Mutations in a nanobody against a Spirochaetaceae molybdopterin oxidoreductase

The target is a molybdopterin oxidoreductase from Spirochaetaceae, and the sequence used may be one domain of it. The binder is a nanobody, a single antibody domain that reaches its target mainly through three loops, CDR1, CDR2 and CDR3. No laboratory measurement stands behind what follows: the structures are predicted, and each mutation's effect is judged from how a structure prediction model scores the modelled interface.

Target sequence: MIAENQRLIKLRTREDELTCIVCPIGCRMRITPEDGDLKVEGNRCKRGEIYAREEFSDPRRIVTATCALTGGEARRLSVKSSSGVPVDQIPRFLNALYELRIPAPVKSGDIIAENLGNSGVDLVSTMTVNAVAK

Starting nanobody: QVQLQESGGGSVQAGGSLRLSCVASGSISNIIITDWYRQAPGKQRELVAGISRRGYTVYGDFVKGRFTISRDNAKNTVYLQMDSLKPEDTAVYYCAALVRLSYNDPTDYWGHGTQVTVSS

The predicted pose of the binder on its target:
């Protein structure tokens, strides 16, 4: 309990501002730790509150990049993470991504690597690349 | 990308109960928030309840403790338990999911809706 609160506080030890993205209004929200909980201000709708709590507690981001491709009509393969990668794991995820060499052919949507960098998140192709004729 | 399938709607007498289910499929690991909305004829769509991936919940003011949102992660299903139903609760109930497909562009996905009719 206390360890969880201190881990959360360590990740975001000061109040933070977020723009609500759940509707076109784009409310500027402020999140402050209070009494072992979170105070959310500036939201105009209840959905904005739970969005703010989620983003503060477990920040994740989709990673997009290119990795090396061999034997294909292109030399690079556009890829993305299958889900949000924990923000603190993104450097490890990218290091593992940049070491990959993927043989053609590849179809859009193919899983390129599972659990890349021990993140729990897969890497997925966003393009189709045919193999070059021999 | 994400497909949502509602079930559990129907007709009940005032004071009765219904349980709605929303099963998600597709790129479900990218869902940030799953919600229930409702829309009665001639009225604006309004939030009934929402639940985040970590379990934070919110409810519309009209709910006043009568409805409960919950989630079963193993079945990728979000439930809305509706108790003490009133004729004013008659509406089409929609499941919605906020999905992060790219760094800055979350997108809402919507189910087809399920009719709830409460007779007096």

The starting design is not placed on the target with any confidence, so its individual contacts cannot be read. Its loops nevertheless offer a varied set of side chains: isoleucines in CDR1, a pair of arginines in CDR2, and a long CDR3 that mixes charged, polar and greasy residues. The target supplies both charges and oily patches, with arginines such as R47, R60 and R61, acids such as E54 and E55, and hydrophobic residues such as I21, I50, Y51 and I62. Each mutant below is compared with the parent sequence, meaning the best design reached by that point.

1. The first mutation is R100N, in the middle of CDR3. It leaves the score about level, and the parent sequence stays as it is. The change swaps a long, positively charged side chain for a short, neutral one. Neither the arginine nor the asparagine is modelled in a dependable position, so the contacts cannot say why so large a change in chemistry matters so little here.

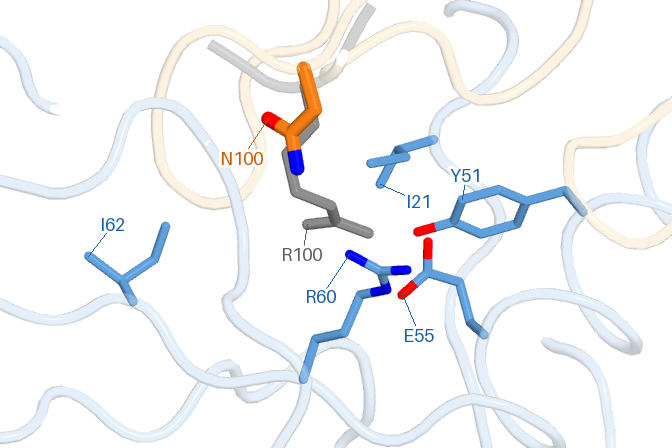
Close-up of R100N in the binder, with the old side chain gray, the new one orange and target residues including E55, R60 and I62 blue. In every panel, a dashed line is a polar contact in that particular model; a bond that most other predictions lack is treated as absent in the text.

2. The next mutant carries R54H in CDR2 and P106G in CDR3. It scores above the parent sequence and replaces it. Contacts can now be read: binder H54 hydrogen-bonds to target E54 through both its backbone and its side chain, and it also lies against target E54 and D58. G106 only grazes target I21. Histidine, polar and able to carry a positive charge, is a plausible neighbor for two acids, but the two mutations arrive together and this mutant cannot divide the credit.

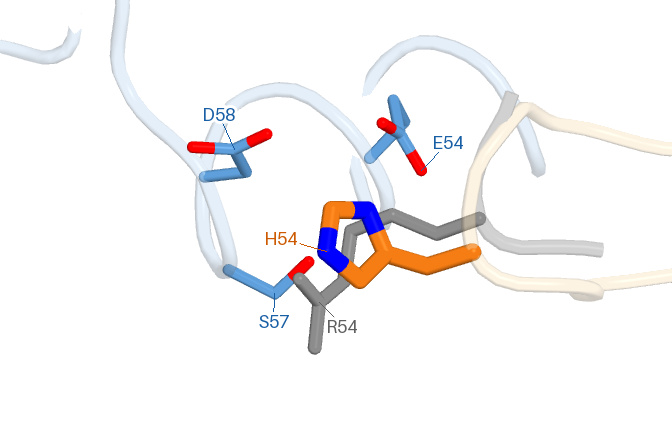
Close-up of R54H in the binder, with target residues E54, S57 and D58.

3. S52T in CDR2 is paired with N104Q in CDR3. The pair is predicted to bind about as well as the parent sequence, which is kept. S52 hydrogen-bonds to target E54 and rests against it. T52 does the same and adds contact with target I50, while binder Y56 loses its contact with target S57. Q104 brushes target I21 just as N104 did. The even score probably reflects how similar the chemistry is, since threonine keeps serine's hydroxyl and glutamine keeps asparagine's amide.

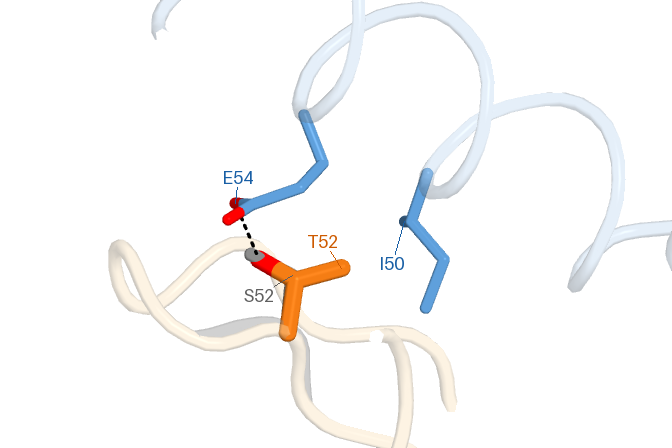
Close-up of S52T in the binder, with target residues I50 and E54.

4. S29D, in CDR1, makes no real difference to the score, so it is not carried forward. Serine and aspartate both make only slight contact with target S83. The new negative charge finds no partner in the model, which may be why it neither helps nor hurts.

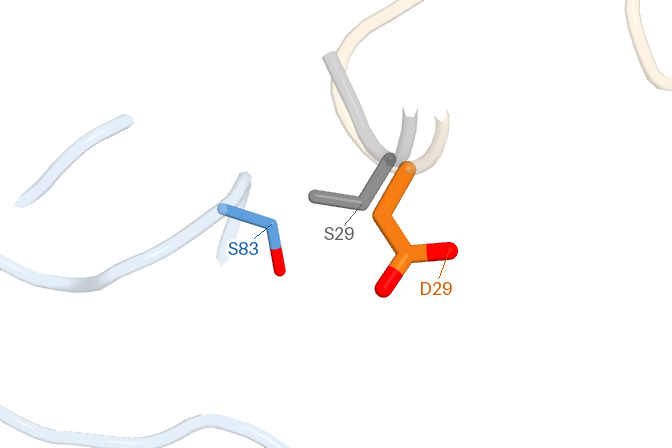
Close-up of S29D in the binder, with target residue S83.

5. S102K and G106R place two positive charges in CDR3. This mutant scores below the parent sequence and is dropped. Before the change, S102 lightly touches target I62 and G106 lightly touches target I21. Afterwards neither new side chain has a dependable position. Long charged side chains are a poor match for two isoleucines, which is a likely reason for the loss, although the mutant does not show which of the two does more harm.

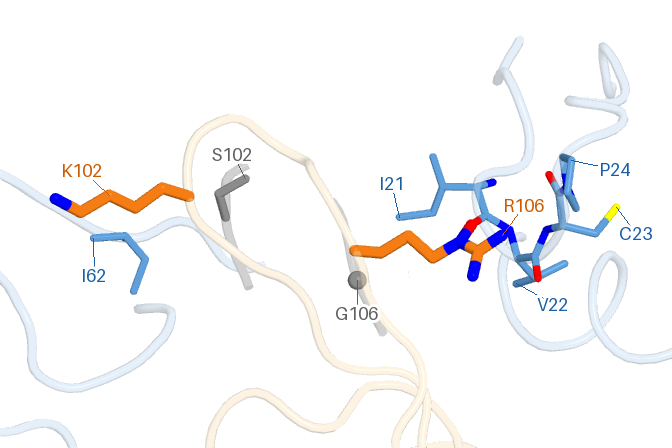
Close-up of G106R and S102K in the binder, with target residues including I21, V22 and I62.

6. I32D in CDR1 comes with N104V in CDR3. Together they are predicted to bind more weakly, and the parent sequence stands. I32 lies against target Y51, and N104 grazes target I21; neither contact can be read in the mutant. Replacing a greasy side chain beside an aromatic ring with a charged one is the likelier source of trouble, but N104V is not tested apart from it.

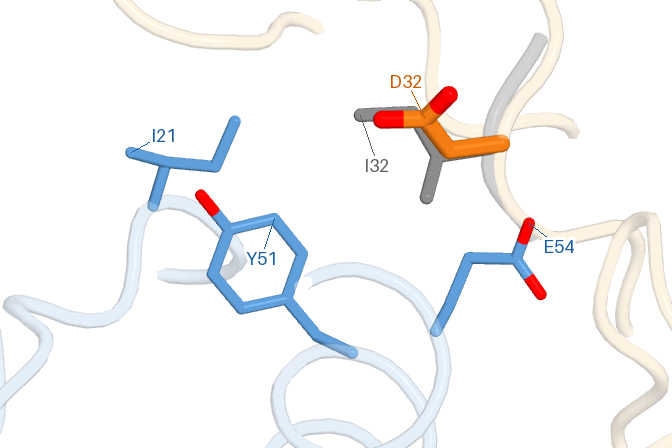
Close-up of I32D in the binder, with target residues I21, Y51 and E54.

7. R53K in CDR2 is joined to D108G near the end of CDR3. The mutant scores below the parent sequence, which remains in place. R53 sits near target R60, a meeting of like charges that lysine would not relieve. D108 forms a salt bridge with target R47, and glycine has no side chain with which to form one. Losing that bridge is a reasonable explanation, though the pair leaves it unproven.

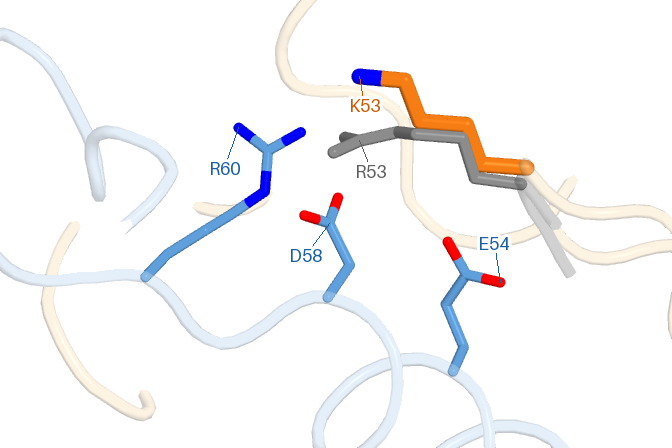
Close-up of R53K in the binder, with target residues E54, D58 and R60.

8. D35L in CDR1 is combined with N104L in CDR3. This pair too is predicted to bind more weakly than the parent sequence, and it is set aside. D35 packs against target R47 and forms a salt bridge with it, while N104 makes its usual light contact with target I21. Leucine cannot pair with an arginine's charge, so the loss at D35 probably matters, with N104L as a possible contributor.

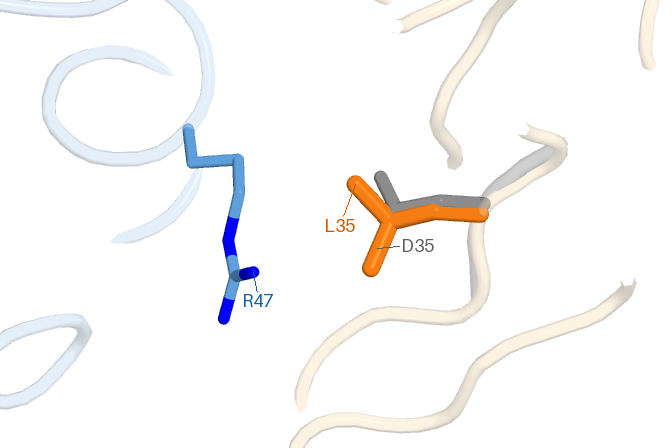
Close-up of D35L in the binder, with target residue R47.

9. Y59H, at the far edge of CDR2, scores level with the parent sequence and is not adopted. Y59 hydrogen-bonds to target K46 through its backbone rather than its side chain. In the mutant that bond is gone and H59 merely brushes K46. Since the score hardly moves, this contact appears to contribute little.

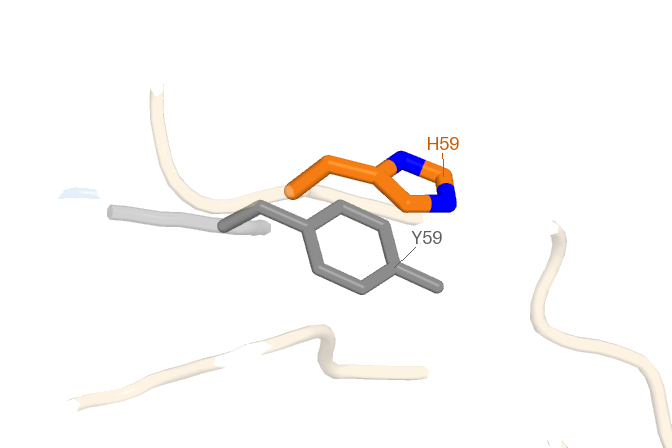
Close-up of Y59H in the binder, where no target residue lies close enough to be drawn.

10. S52P returns to the CDR2 position where threonine was tried. It scores below the parent sequence, and serine stays. S52 hydrogen-bonds to target E54 and rests against it, whereas P52 has no contact that can be read with confidence. Proline has no hydroxyl to offer the glutamate. As threonine, which has one, held level, the hydroxyl is probably what counts here.

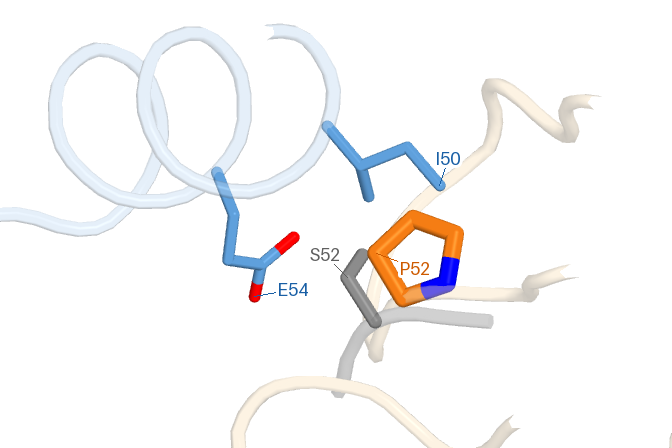
Close-up of S52P in the binder, with target residues I50 and E54.

11. G106P restores the starting design's proline in CDR3 while H54 stays in place. The score is about the same, and the parent sequence keeps its glycine. The faint touch on target I21 disappears, and so do two contacts with target R47, a hydrogen bond from Y37 and packing from L47. The contacts do not explain why these losses cost so little. The result does suggest that the gain in the second mutant rested mainly on R54H, since it survives with either residue at 106.

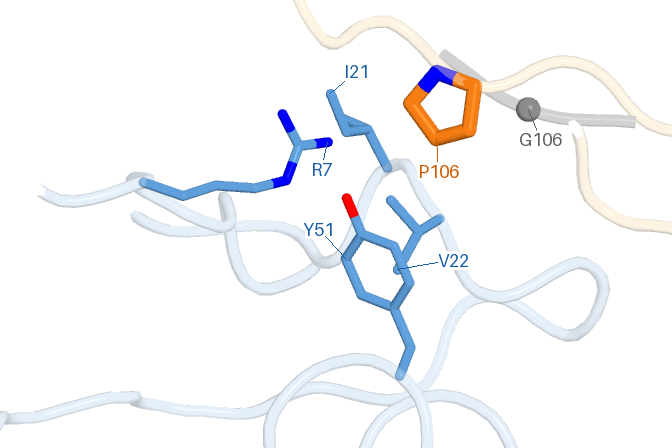
Close-up of G106P in the binder, with target residues including I21, V22 and Y51.

12. S29D appears again, now together with S102A in CDR3. This mutant scores far above the parent sequence and takes its place. D29 still only touches target S83. A102 packs against target I62, where S102 had barely reached it, and nearby R100 now packs on target R60 and I62 and hydrogen-bonds to the backbone of R60. A less polar side chain suits an isoleucine better. S29D alone had been neutral, so S102A is the likelier source of the gain, though a joint effect remains possible.

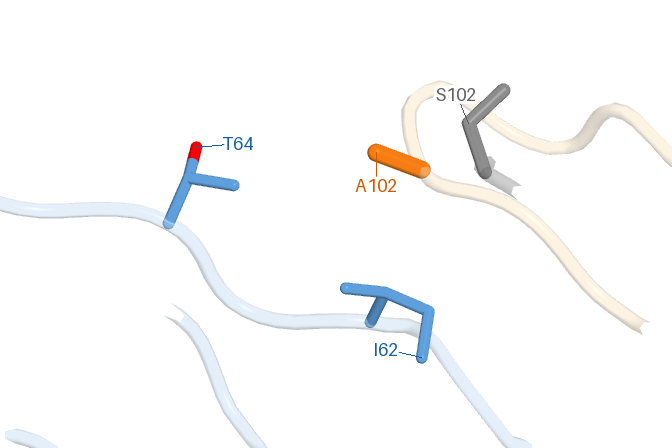
Close-up of S102A in the binder, with target residues I62 and T64.

13. V58W in CDR2 and N104W in CDR3 bring in two large aromatic side chains. The score falls far below that of the parent sequence, which is retained. V58 packs against target K46 and I50, and N104 lightly touches target T19, I21, Y51 and R61. Neither tryptophan is placed with confidence. Both are much bulkier than the residues they replace, so crowding is a fair inference, but the damage cannot be assigned to one position.

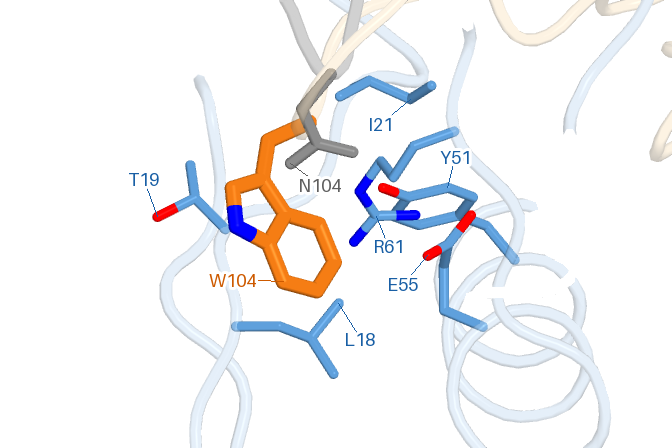
Close-up of N104W in the binder, with target residues including I21, Y51, E55 and R61.

14. L101T, in CDR3, is predicted to bind more tightly than the parent sequence and becomes part of it. The residue itself changes little at the interface, as both leucine and threonine only touch target I62. The difference lies in its neighbors. N104 now packs on target R61 and I62 and hydrogen-bonds to the backbone of I62, while R100 gives up its contacts with R60 and A102 its packing on I62. The gain may therefore come from how the loop settles, with N104 taking a larger share.

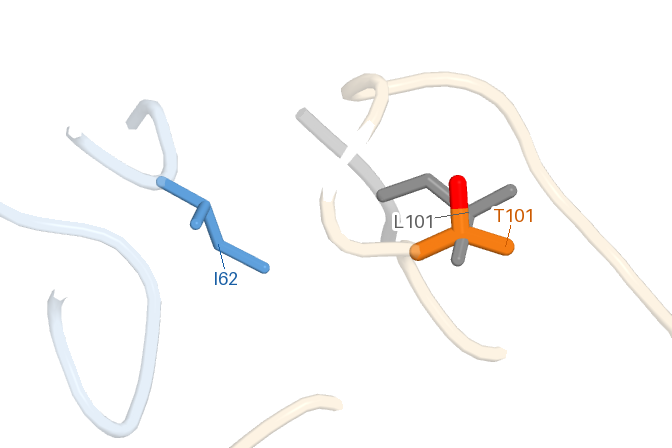
Close-up of L101T in the binder, with target residue I62.

15. L98Y and R100D both alter CDR3. The mutant scores far below the parent sequence and is not kept. L98 packs on target V22. R100 forms a salt bridge with target E55 and packs on I62, despite sitting near the like charge of target R61. Aspartate would face E55 with the same negative charge, which probably accounts for part of the drop; the share owed to L98Y is unknown. R100N made no difference in the starting design, but no contacts could be read there.

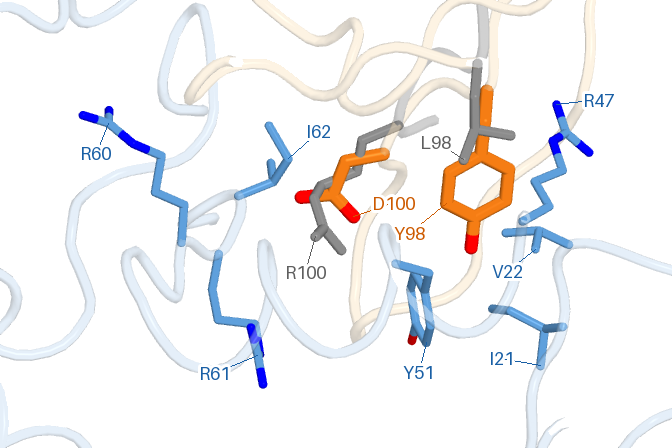
Close-up of L98Y and R100D in the binder, with target residues including V22, R61 and I62.

16. N104W is tried again, this time with G106Y beside it in CDR3. The predicted interface is again far weaker, and the parent sequence is unchanged. N104 packs on target R61 and I62 and hydrogen-bonds to the backbone of I62, while G106 just touches target I21. Neither aromatic replacement has a dependable position. Tryptophan lacks asparagine's compact amide, a plausible reason for the loss, though G106Y may add to it.

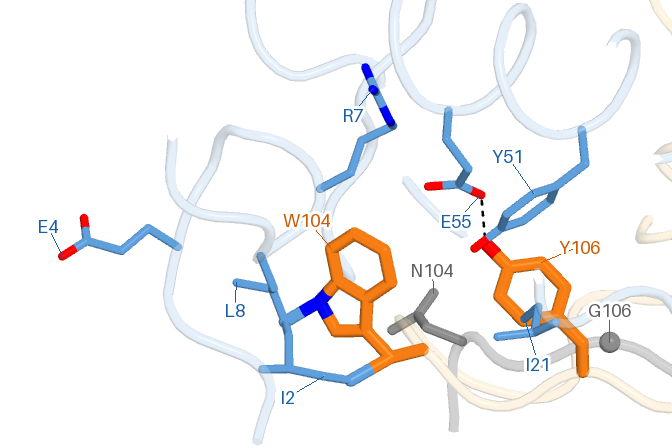
Close-up of N104W and G106Y in the binder, with target residues including I21, Y51 and E55.

The best design carries S29D, R54H, L101T, S102A and P106G, and it scores far above the starting nanobody. Its predicted interface is moderately confident.

Final nanobody: QVQLQESGGGSVQAGGSLRLSCVASGSIDNIIITDWYRQAPGKQRELVAGISRHGYTVYGDFVKGRFTISRDNAKNTVYLQMDSLKPEDTAVYYCAALVRTAYNDGTDYWGHGTQVTVSS

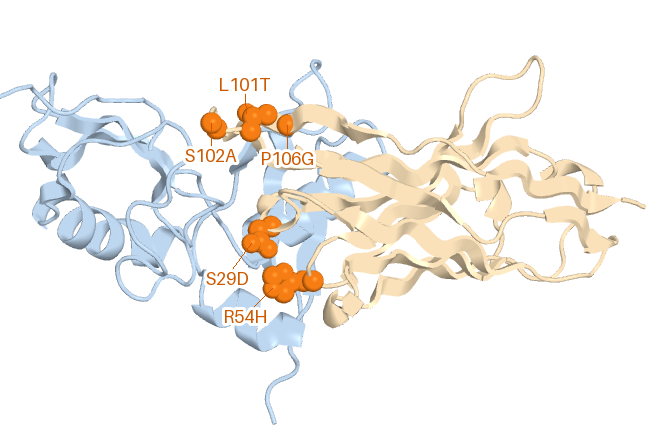
The whole final complex, with the target pale blue, the binder pale orange and the side chains that differ from the start shown as orange spheres.

What this target wants from a binder, as far as the predictions go, is matched charge around a few greasy contacts. Target R47 favors acids, and binder D35 and D108 both pair with it; the mutants that lose either one score lower, though each carried a second mutation. Target E54 favors small hydroxyl side chains at binder position 52, where serine and threonine serve and proline does not, and it favors histidine at 54. Target E55 favors a positive charge at binder position 100, at least once the loop is settled.

The greasy contacts need side chains that fit. The predictions favor isoleucine at 32 against target Y51, valine at 58 against K46 and I50, and leucine at 98 against V22, but all three were tested only in pairs. Near target I62, alanine at 102 and threonine at 101 look best, and asparagine at 104 gains importance there. Glutamine was tolerated at 104 in an earlier parent sequence, while valine, leucine and tryptophan appeared only in mutants that lost ground.

The things to avoid are acids facing E55, long positive side chains near I21 and I62, and bulky aromatics at 58, 104 or 106. Positions 29 and 59 seem forgiving, and 106 accepts glycine or proline.